The target was a bacterial BRCT domain-containing protein, and the sequence used may represent just one domain of it. The binding site combined a loop near the amino terminus, a helical face and the carboxy-terminal end of the chain. All structures and binding outcomes described here were computed, not measured.

Target sequence: MKDSYLVSDIFDNLSFVFTGSLEKLKRNDAKNIVELNGGRVSSSVSKNTSFLVAGSSAGSKLKKAQELGVKVITEFDFLKMIENE

Starting antibody Fv: VH: DVQLQESGPSLVKPSQTLSLTCSVTGDSITSGQWSWIRKFPGNRLEYMGFVLRSGRVSYNPSLKSRISITRDTSKNQYYLDLNSVTTEDTATYYCANEFKGYWGQGTLVTVSA VL: DIVLTQSPATLSVTPGNSVSLSCRASQSVEKLVHWYQQKSHESPRLLIKYTYLLMSGIPSRFSGSGSGTDFTLSINSVETEDFGMYFCQQVTKKSLTFGGGTKLEIK

Folding the sequences together gives this model.
């Protein structure tokens, strides 16, 4: 399976939803980073979402994540994942 | 602490296969991804390839016909085989998990008759 | 193939002054550029991921900017420990390549 190019697999089998305004990253940059590292980004939260990355001005996606028990992390937490293993 | 150490011959003849081993201590090679990178005389760096956590490999297209990267999880080692070397393959070879900042010290391999 | 051209090849600077190192890509790499430092007799050290994300332990005097084809590594008030080689690397979906490097040296 060499159809997709990856720079790493640190997000293998992980799915992310971004909501609100990020302080350091542009949303499209964050999406590209997730995908380059083996992950997926969705526009909506489901029970299969691994992480919701919540920026400022959280909206209905944050409520949905809380209702579904989806783990909510900050942009800082996400950046640490990129930096670490 | 994580340590990486390259080992193998320092001199290889043209047309032979260059074989290097990277020994990793302090971390499991199945918990990260591991790369081979070389530095030519004149300070040019070239990314050769890597093995992912899953065991899948990715190679620099310029080396694709000559390169093989494999690993042995029981020994916590991964390997570089570069076939049909020429004097242009003379370089310092590094093993690395560069995104975590782990690098070996590098080993100079000279290809010479 | 994507070619990264770093300029200047050598940059001489007096400690305390600020510098900018250039990396130009032969085609757009969006913001998918990393920066490394390599001092004499050391392995490369990752400074910045994805154009502008500073790694832990890297001094805040380092910063990165750019998009598309033109990228810059900036060092405010160069310190003596900053002298060495600097490499940009593009990490697009097509390949991974390094620039030729810029040597930062004491004036």
């Amino acid at each position: 399976m060499k159809d997709s190019y990856l720079v790493s697999d640190i997000f293998d089998n992980l799915s992310f939803v971004f909501t609100g305004s990020l302080e350091k990253l542009k949303r499209n940059d964050a999406k590209n980073i997730v995908e380059l590292n083996g992950g997926r980004v969705s526009s909506s939260v489901s029970k299969n979402t691994s992480f919701l990355v919540a920026g400022s001005s959280a909206g209905s996606k944050l409520k949905k994540a809380q209702e579904l028990g989806v783990k909510v992390i900050t942009e800082f937490d996400f950046l640490k994942m990129i930096e670490n293993e | 602490d994580v340590q990486l150490q390259e080992s193998g011959p320092s001199l290889v003849k043209p047309s032979q296969t260059l074989s290097l081993t990277c020994s990793v201590t302090g971390d499991s090679i199945t918990s990260g991804q591991w790369s081979w990178i070389r530095k030519f005389p004149g300070n040019r760096l070239e990314y050769m390839g890597f093995v992912l956590r899953s065991g899948r490999v990715s190679y620099n297209p310029s080396l694709k016909s000559r390169i093989s990267i494999t690993r042995d999880t029981s020994k916590n080692q991964y390997y570089l085989d570069l076939n049909s070397v020429t004097t242009e393959d003379t370089a310092t070879y590094y093993c690395a998990n560069e995104f975590k900042g782990y690098w070996g010290q590098g080993t100079l391999v000279t290809v010479s008759a | 193939d994507i070619v990264l051209t770093q300029s200047p090849a050598t940059l001489s600077v007096t400690p305390g002054n600020s510098v900018s190192l250039s990396c130009r890509a032969s085609q757009s790499v969006e913001k998918l550029v990393h920066w490394y430092q390599q001092k004499s007799h050391e392995s490369p050290r990752l400074l910045i991921k994805y154009t502008y994300l500073l790694m832990s332990g890297i001094p805040s005097r380092f910063s990165g900017s750019g998009s598309g084809t033109d990228f810059t590594l900036s060092i405010n008030s160069v310190e003596t420990e900053d002298f060495g080689m600097y490499f940009c690397q593009q990490v697009t979906k097509k390949s991974l390549t390094f620039g030729g490097g810029t040597k930062l040296e004491i004036k």

Residues were numbered sequentially along each chain, without a standard antibody scheme. In the starting model, the heavy chain gripped the target's loop from Val7 to Ile10, with Arg53 forming a salt bridge to Asp9. The light chain covered the helical residues, including Asp29, Ile33, Asn37 and Ile82, and also reached the target's Tyr5. Each mutant was made from the best design so far, the baseline, and compared with it.

The first mutant changed light-chain lysine 94 to serine and was predicted to leave binding about the same. This CDR-L3 lysine had only grazed the target's Tyr5, and serine made no lasting contact, so little appeared to be at stake. The baseline was kept.

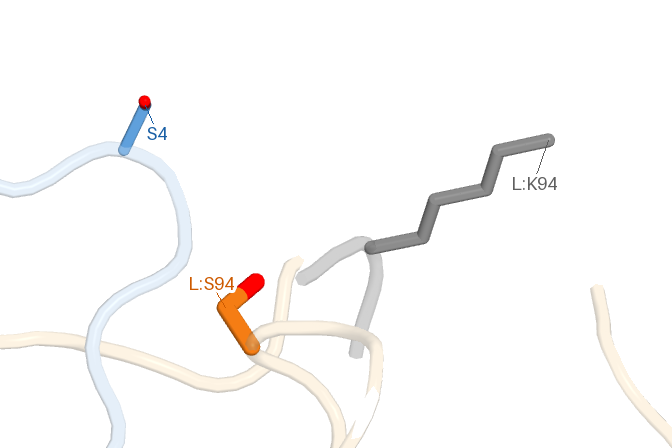
Light-chain lysine 94 to serine near target Ser4, with the old binder overlaid on the new pose; close-ups show old side chains in gray, new ones in orange and target residues in blue. The close-ups each come from a single predicted structure, whose polar contacts are dashed; the discussion ignores those that don't recur across predictions.

Changing heavy-chain serine 58 to glycine together with light-chain tyrosine 50 to asparagine was predicted to impair binding severely. Ser58 had hardly touched the target's Tyr5, whereas Tyr50, in CDR-L2, had packed against Ile33 and Ile82 and hydrogen-bonded to Asn37. The mutant could not be placed reliably on the target. Loss of the ring was the likelier cause, although the pair did not isolate it.

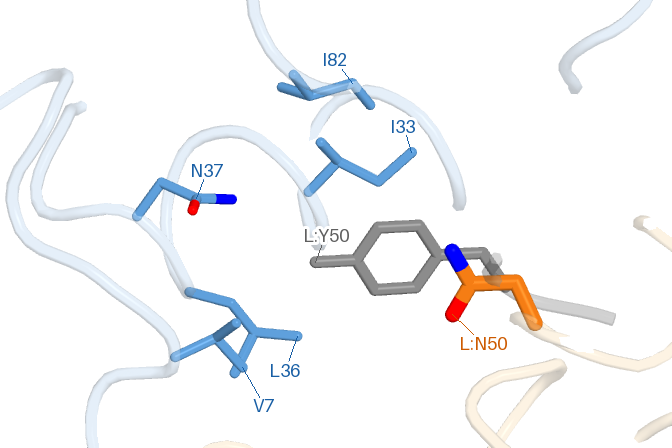
Light-chain tyrosine 50 to asparagine, with target Val7, Ile33, Leu36, Asn37 and Ile82.

Substitution of heavy-chain lysine 100 to arginine was predicted to strengthen binding. The CDR-H3 lysine had rested against the target's Glu85. Arginine kept that contact, packed against Asn84 and hydrogen-bonded to its backbone. The broad guanidinium group probably suited this acidic chain end by retaining the positive charge while offering more hydrogen-bond donors. This mutant became the baseline.

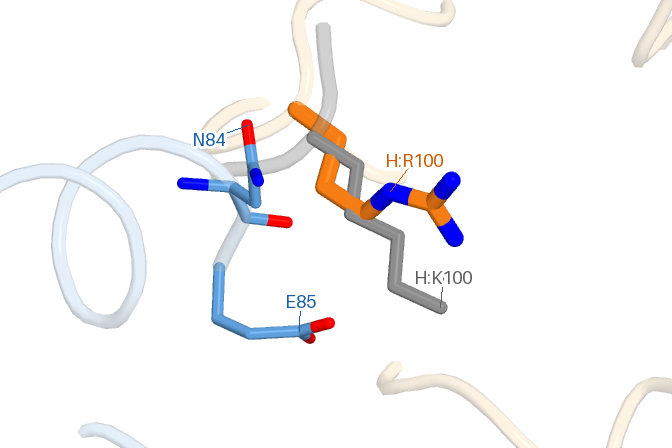
Heavy-chain lysine 100 to arginine, with target Asn84 and Glu85.

Light-chain threonine 92 to isoleucine was predicted to improve binding and was carried forward. Both side chains merely brushed the target's Tyr5, so direct contact did not explain the gain. Neighboring Val91 acquired a backbone hydrogen bond to Tyr5, while heavy-chain Arg100 lost its packing on Glu85. Isoleucine may have helped indirectly by settling CDR-L3.

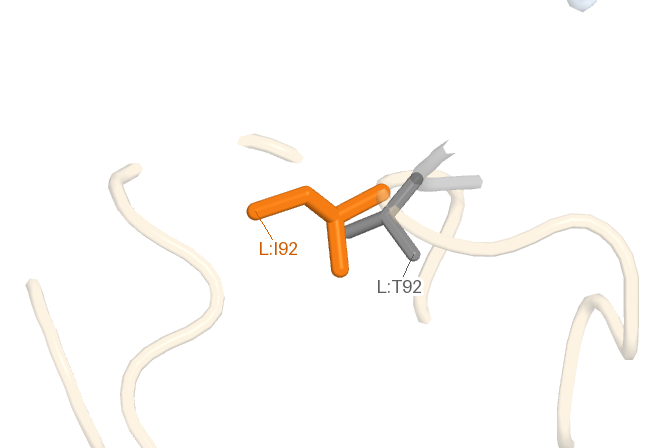
Light-chain threonine 92 to isoleucine, with no target residue near enough to be drawn.

The next mutant, heavy-chain phenylalanine 50 to tryptophan, was predicted to weaken binding and was set aside. Phenylalanine had packed against the target's Val7, and the larger indole reached Tyr5 as well. The added contact did not account for the decline, though the bulkier ring may have fitted less comfortably.

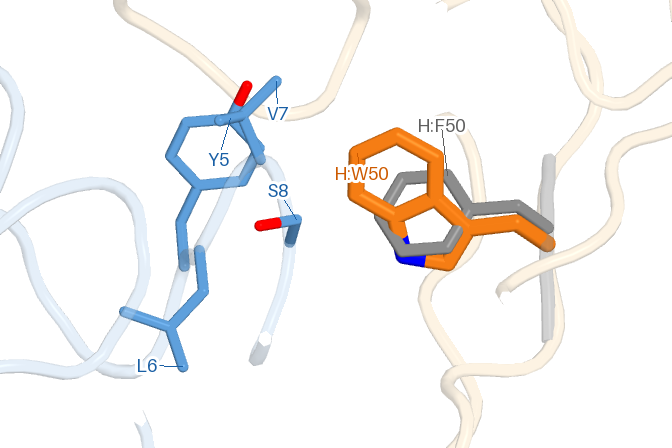
Heavy-chain phenylalanine 50 to tryptophan, with target Tyr5, Leu6, Val7 and Ser8.

Combining heavy-chain leucine 52 to lysine with light-chain lysine 49 to threonine was predicted to weaken binding greatly. Leu52, in CDR-H2, had packed against the target's Ser8 and Asp9, but lysine only skimmed the loop. Threonine lost the hydrogen bond from framework Lys49 to the backbone of target Ile82. The pose shifted, and heavy-chain Gln33 and Phe50 lost their hold on Val7 and Ser8. Either substitution could have been responsible, and neither was kept.

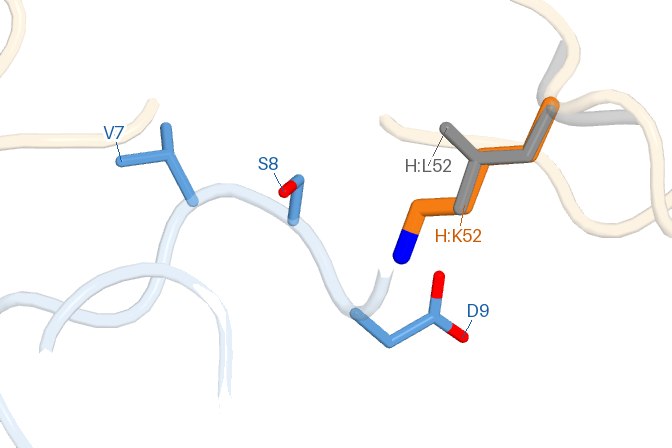
Heavy-chain leucine 52 to lysine, with target Val7, Ser8 and Asp9 and the old binder overlaid on the new pose.

In CDR-L1, light-chain glutamate 30 to lysine with lysine 31 to isoleucine was predicted to improve binding. Glu30 had hydrogen-bonded to the target's Asn32, which the new lysine scarcely reached. Lys31 had formed a salt bridge with Asp29 but also lay near the target's positively charged Lys26, whereas isoleucine packed against Asp29 and Ile33. Nearby, light-chain Tyr52 lost its hydrogen bond to Asp29, and Leu53 traded Leu25 for Ile82. Nonpolar packing and relief of repulsion may have outweighed the lost polar bonds, but credit belonged to the pair, which entered the baseline together.

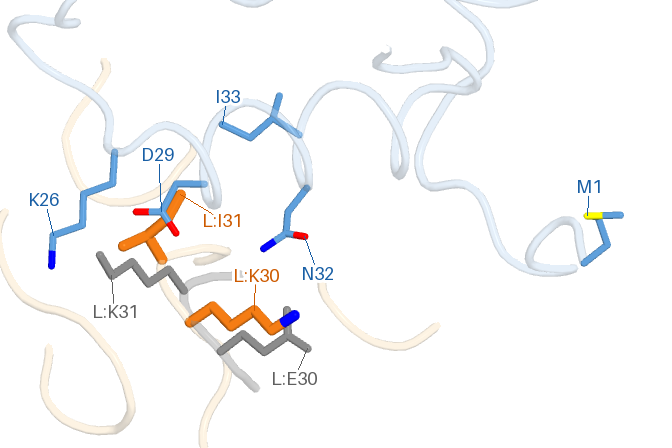
Light-chain glutamate 30 to lysine and lysine 31 to isoleucine, with target Met1, Lys26, Asp29, Asn32 and Ile33.

Light-chain valine 91 to isoleucine made no appreciable difference to predicted binding. Isoleucine preserved the backbone hydrogen bond to the target's Tyr5 and the packing on Val7, and extended to Leu36. The extra methylene apparently fitted without benefit, and valine stayed.

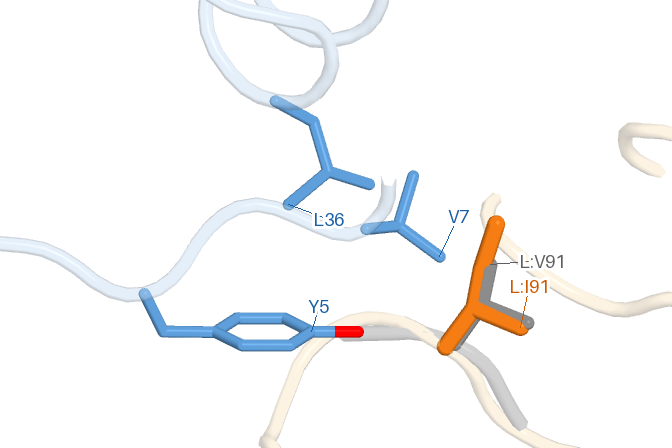
Light-chain valine 91 to isoleucine, with target Tyr5, Val7 and Leu36.

Heavy-chain leucine 52 to valine was predicted to impair binding. The shorter side chain still touched the target's Asp9 but no longer packed on Ser8, and heavy-chain Ser54 lost its backbone hydrogen bond to Asp9. Some light-chain contacts were gained, but leucine's reach seemed important for seating CDR-H2, and it was retained.

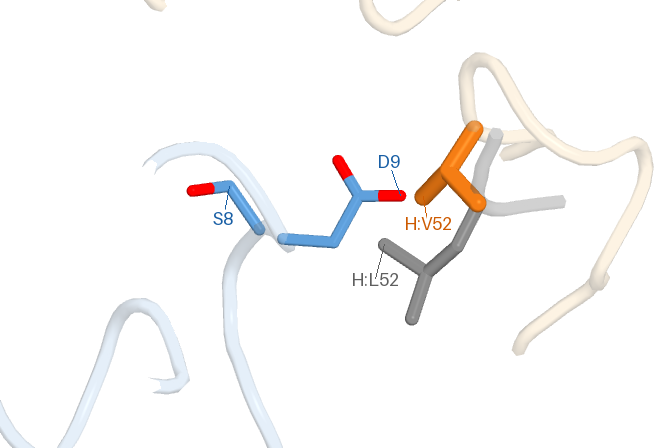
Heavy-chain leucine 52 to valine, with target Ser8 and Asp9.

When light-chain valine 91 to isoleucine and lysine 94 to serine were combined, predicted binding was essentially unchanged. Ile91 again added contact with the target's Leu36, and Ser94 lay against Tyr5 as the lysine did in this baseline. Neutral separately, the substitutions were neutral together and were not adopted.

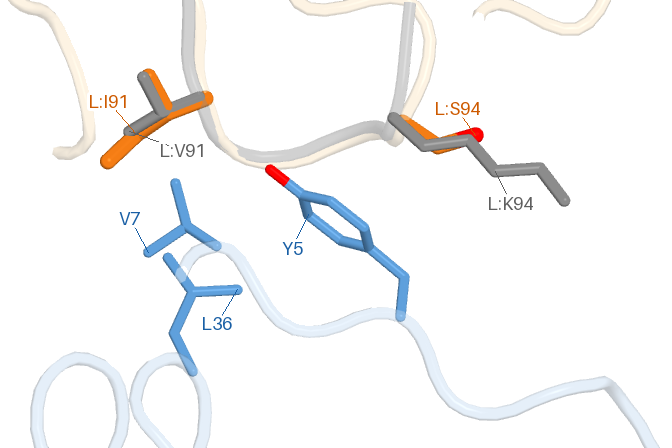
Light-chain valine 91 to isoleucine and lysine 94 to serine, with target Tyr5, Val7 and Leu36.

Heavy-chain serine 58 to asparagine was predicted neither to strengthen nor to weaken binding noticeably. Asparagine turned a glancing contact with the target's Tyr5 into packing, evidently too little to matter, and the baseline stood.

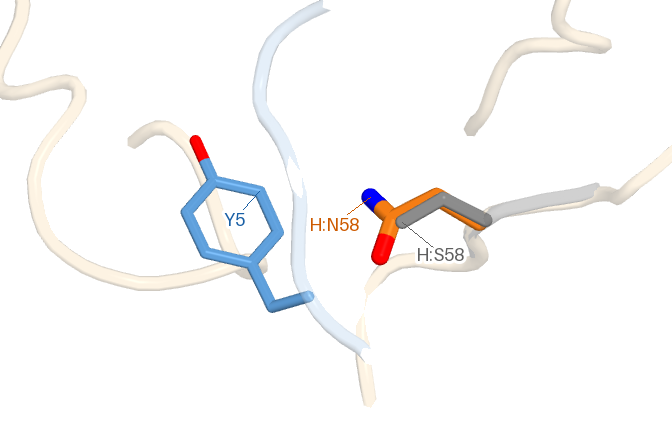
Heavy-chain serine 58 to asparagine, with target Tyr5.

Light-chain tyrosine 50 to phenylalanine was predicted to impair binding sharply. The ring still packed against the target's Ile33 and Ile82, but the hydrogen bond to Asn37 disappeared with the hydroxyl. Heavy-chain Phe99 and light-chain Val91 also lost their packing on Val7, and Val91 its bond to Tyr5. The hydroxyl therefore seemed to help position the wider interface, and tyrosine was kept.

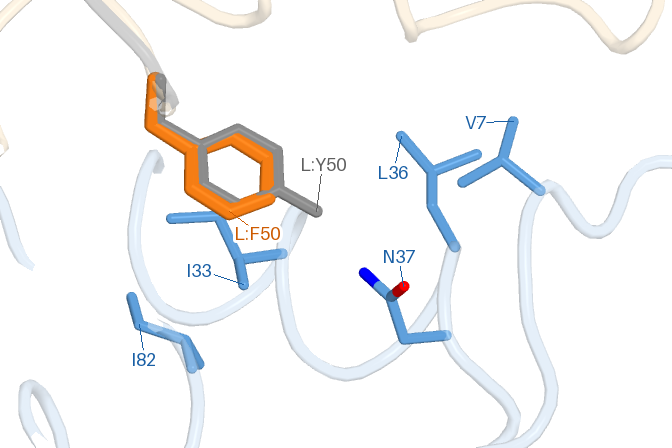
Light-chain tyrosine 50 to phenylalanine, with target Val7, Ile33, Leu36, Asn37 and Ile82.

A mutant carrying light-chain lysine 93 to arginine and lysine 94 to arginine was predicted to bind about as well as the baseline, which it did not replace. Position 93 remained at the fringe of the target's Tyr5. Arg94 kept the packing on Tyr5 and added a hydrogen bond to the backbone of Asp3, perhaps worth little on a flexible chain end.

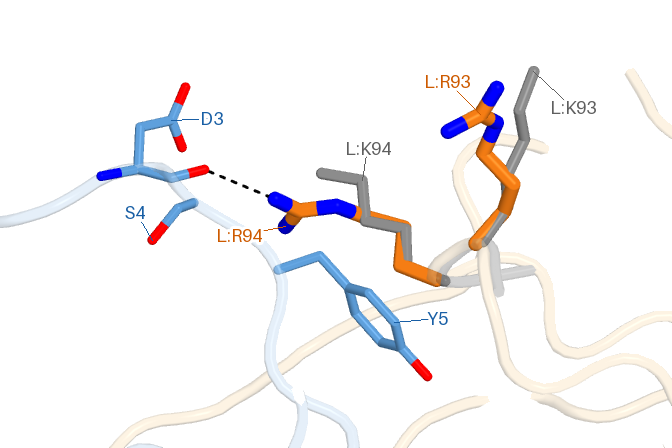
Light-chain lysine 93 to arginine and lysine 94 to arginine, with target Asp3, Ser4 and Tyr5.

Substitution of light-chain tyrosine 50 to glutamate was predicted to weaken binding drastically and was discarded. No dependable pose emerged, so the new contacts could not be read. A carboxylate would be a poor replacement for a ring lying against the target's nonpolar Ile33 and Ile82, even though it can accept hydrogen bonds.

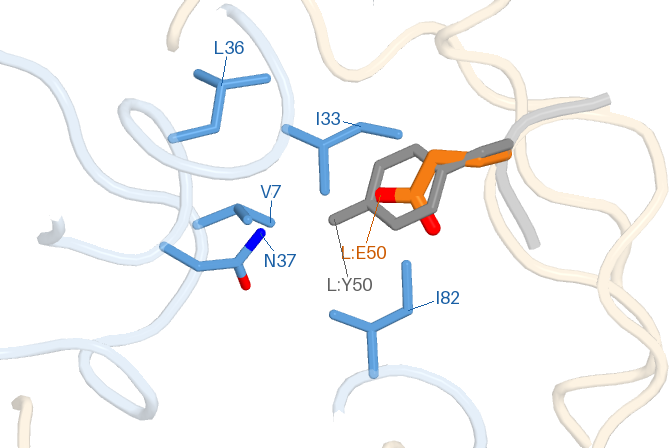
Light-chain tyrosine 50 to glutamate, with target Val7, Ile33, Leu36, Asn37 and Ile82.

Heavy-chain leucine 52 to lysine, now paired with light-chain lysine 93 to tyrosine, was predicted to impair binding. Lys52 gave up leucine's packing on the target's Ser8 and Asp9 and formed no salt bridge with the aspartate. Tyr93, like the lysine before it, only brushed Tyr5. Light-chain Tyr50 also lost contact with Ile82. Given the valine result, position 52 was the likelier cause, though this was not isolated. The baseline was unchanged.

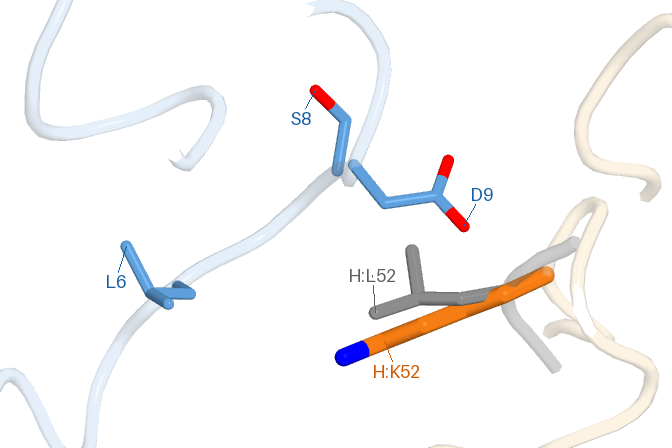
Heavy-chain leucine 52 to lysine, with target Leu6, Ser8 and Asp9.

Heavy-chain phenylalanine 50 to isoleucine with light-chain tyrosine 52 to phenylalanine had little net effect on predicted binding and was not adopted. Ile50 largely withdrew from the target's Val7, and light-chain Val91 lost its contacts with Tyr5 and Val7. Phe52 kept the packing on Leu25 and added Lys24. The substitutions may each have been tolerated, or may have offset one another.

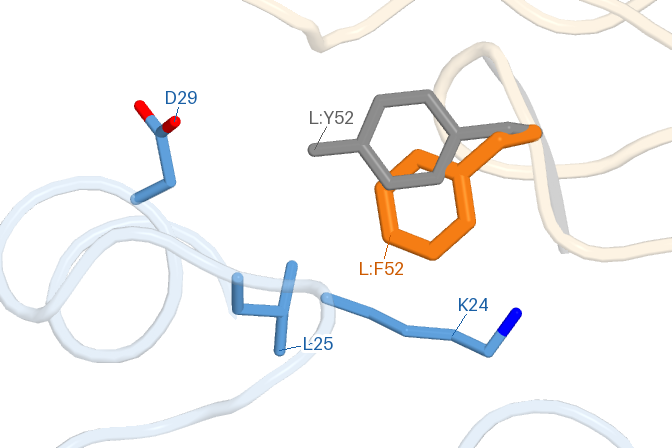
Light-chain tyrosine 52 to phenylalanine, with target Lys24, Leu25 and Asp29.

The best design thus carried heavy-chain lysine 100 to arginine and light-chain glutamate 30 to lysine, lysine 31 to isoleucine and threonine 92 to isoleucine. It was predicted to bind far more strongly than the starting antibody. Its interface was modelled with confidence and showed Arg100 in a salt bridge with the target's Glu85.

Final design: VH: DVQLQESGPSLVKPSQTLSLTCSVTGDSITSGQWSWIRKFPGNRLEYMGFVLRSGRVSYNPSLKSRISITRDTSKNQYYLDLNSVTTEDTATYYCANEFRGYWGQGTLVTVSA VL: DIVLTQSPATLSVTPGNSVSLSCRASQSVKILVHWYQQKSHESPRLLIKYTYLLMSGIPSRFSGSGSGTDFTLSINSVETEDFGMYFCQQVIKKSLTFGGGTKLEIK

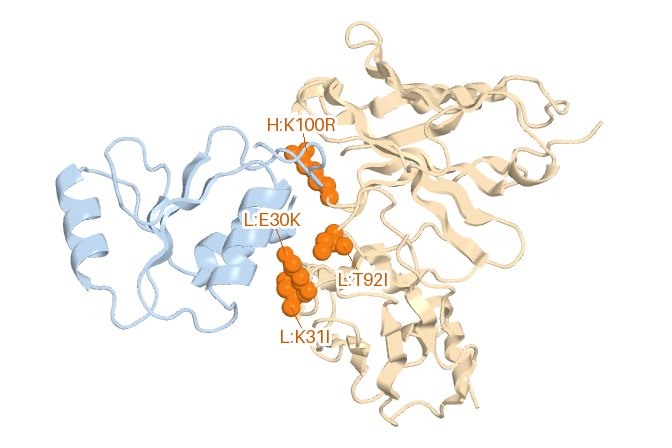
The final complex, with the target in pale blue, the binder in pale orange and the side chains that differ from the start as orange spheres.

On the helical face, the predictions favored tyrosine at light-chain position 50, with its ring against the target's Ile33 and Ile82 and its hydroxyl bonded to Asn37. Beside it they favored nonpolar Ile31, tested only together with Lys30. On the target's loop, they favored leucine at heavy-chain position 52 over Ser8 and Asp9, alongside the untested Gln33 and Arg53 contacts. Arginine at heavy-chain position 100 suited the acidic terminus, and isoleucine at light-chain position 92 seemed to help indirectly. The predictions argued against replacing light-chain Tyr50, shortening or charging heavy-chain Leu52, or enlarging heavy-chain Phe50 to tryptophan, and they offered little reward for extra side-chain contacts around the target's Tyr5.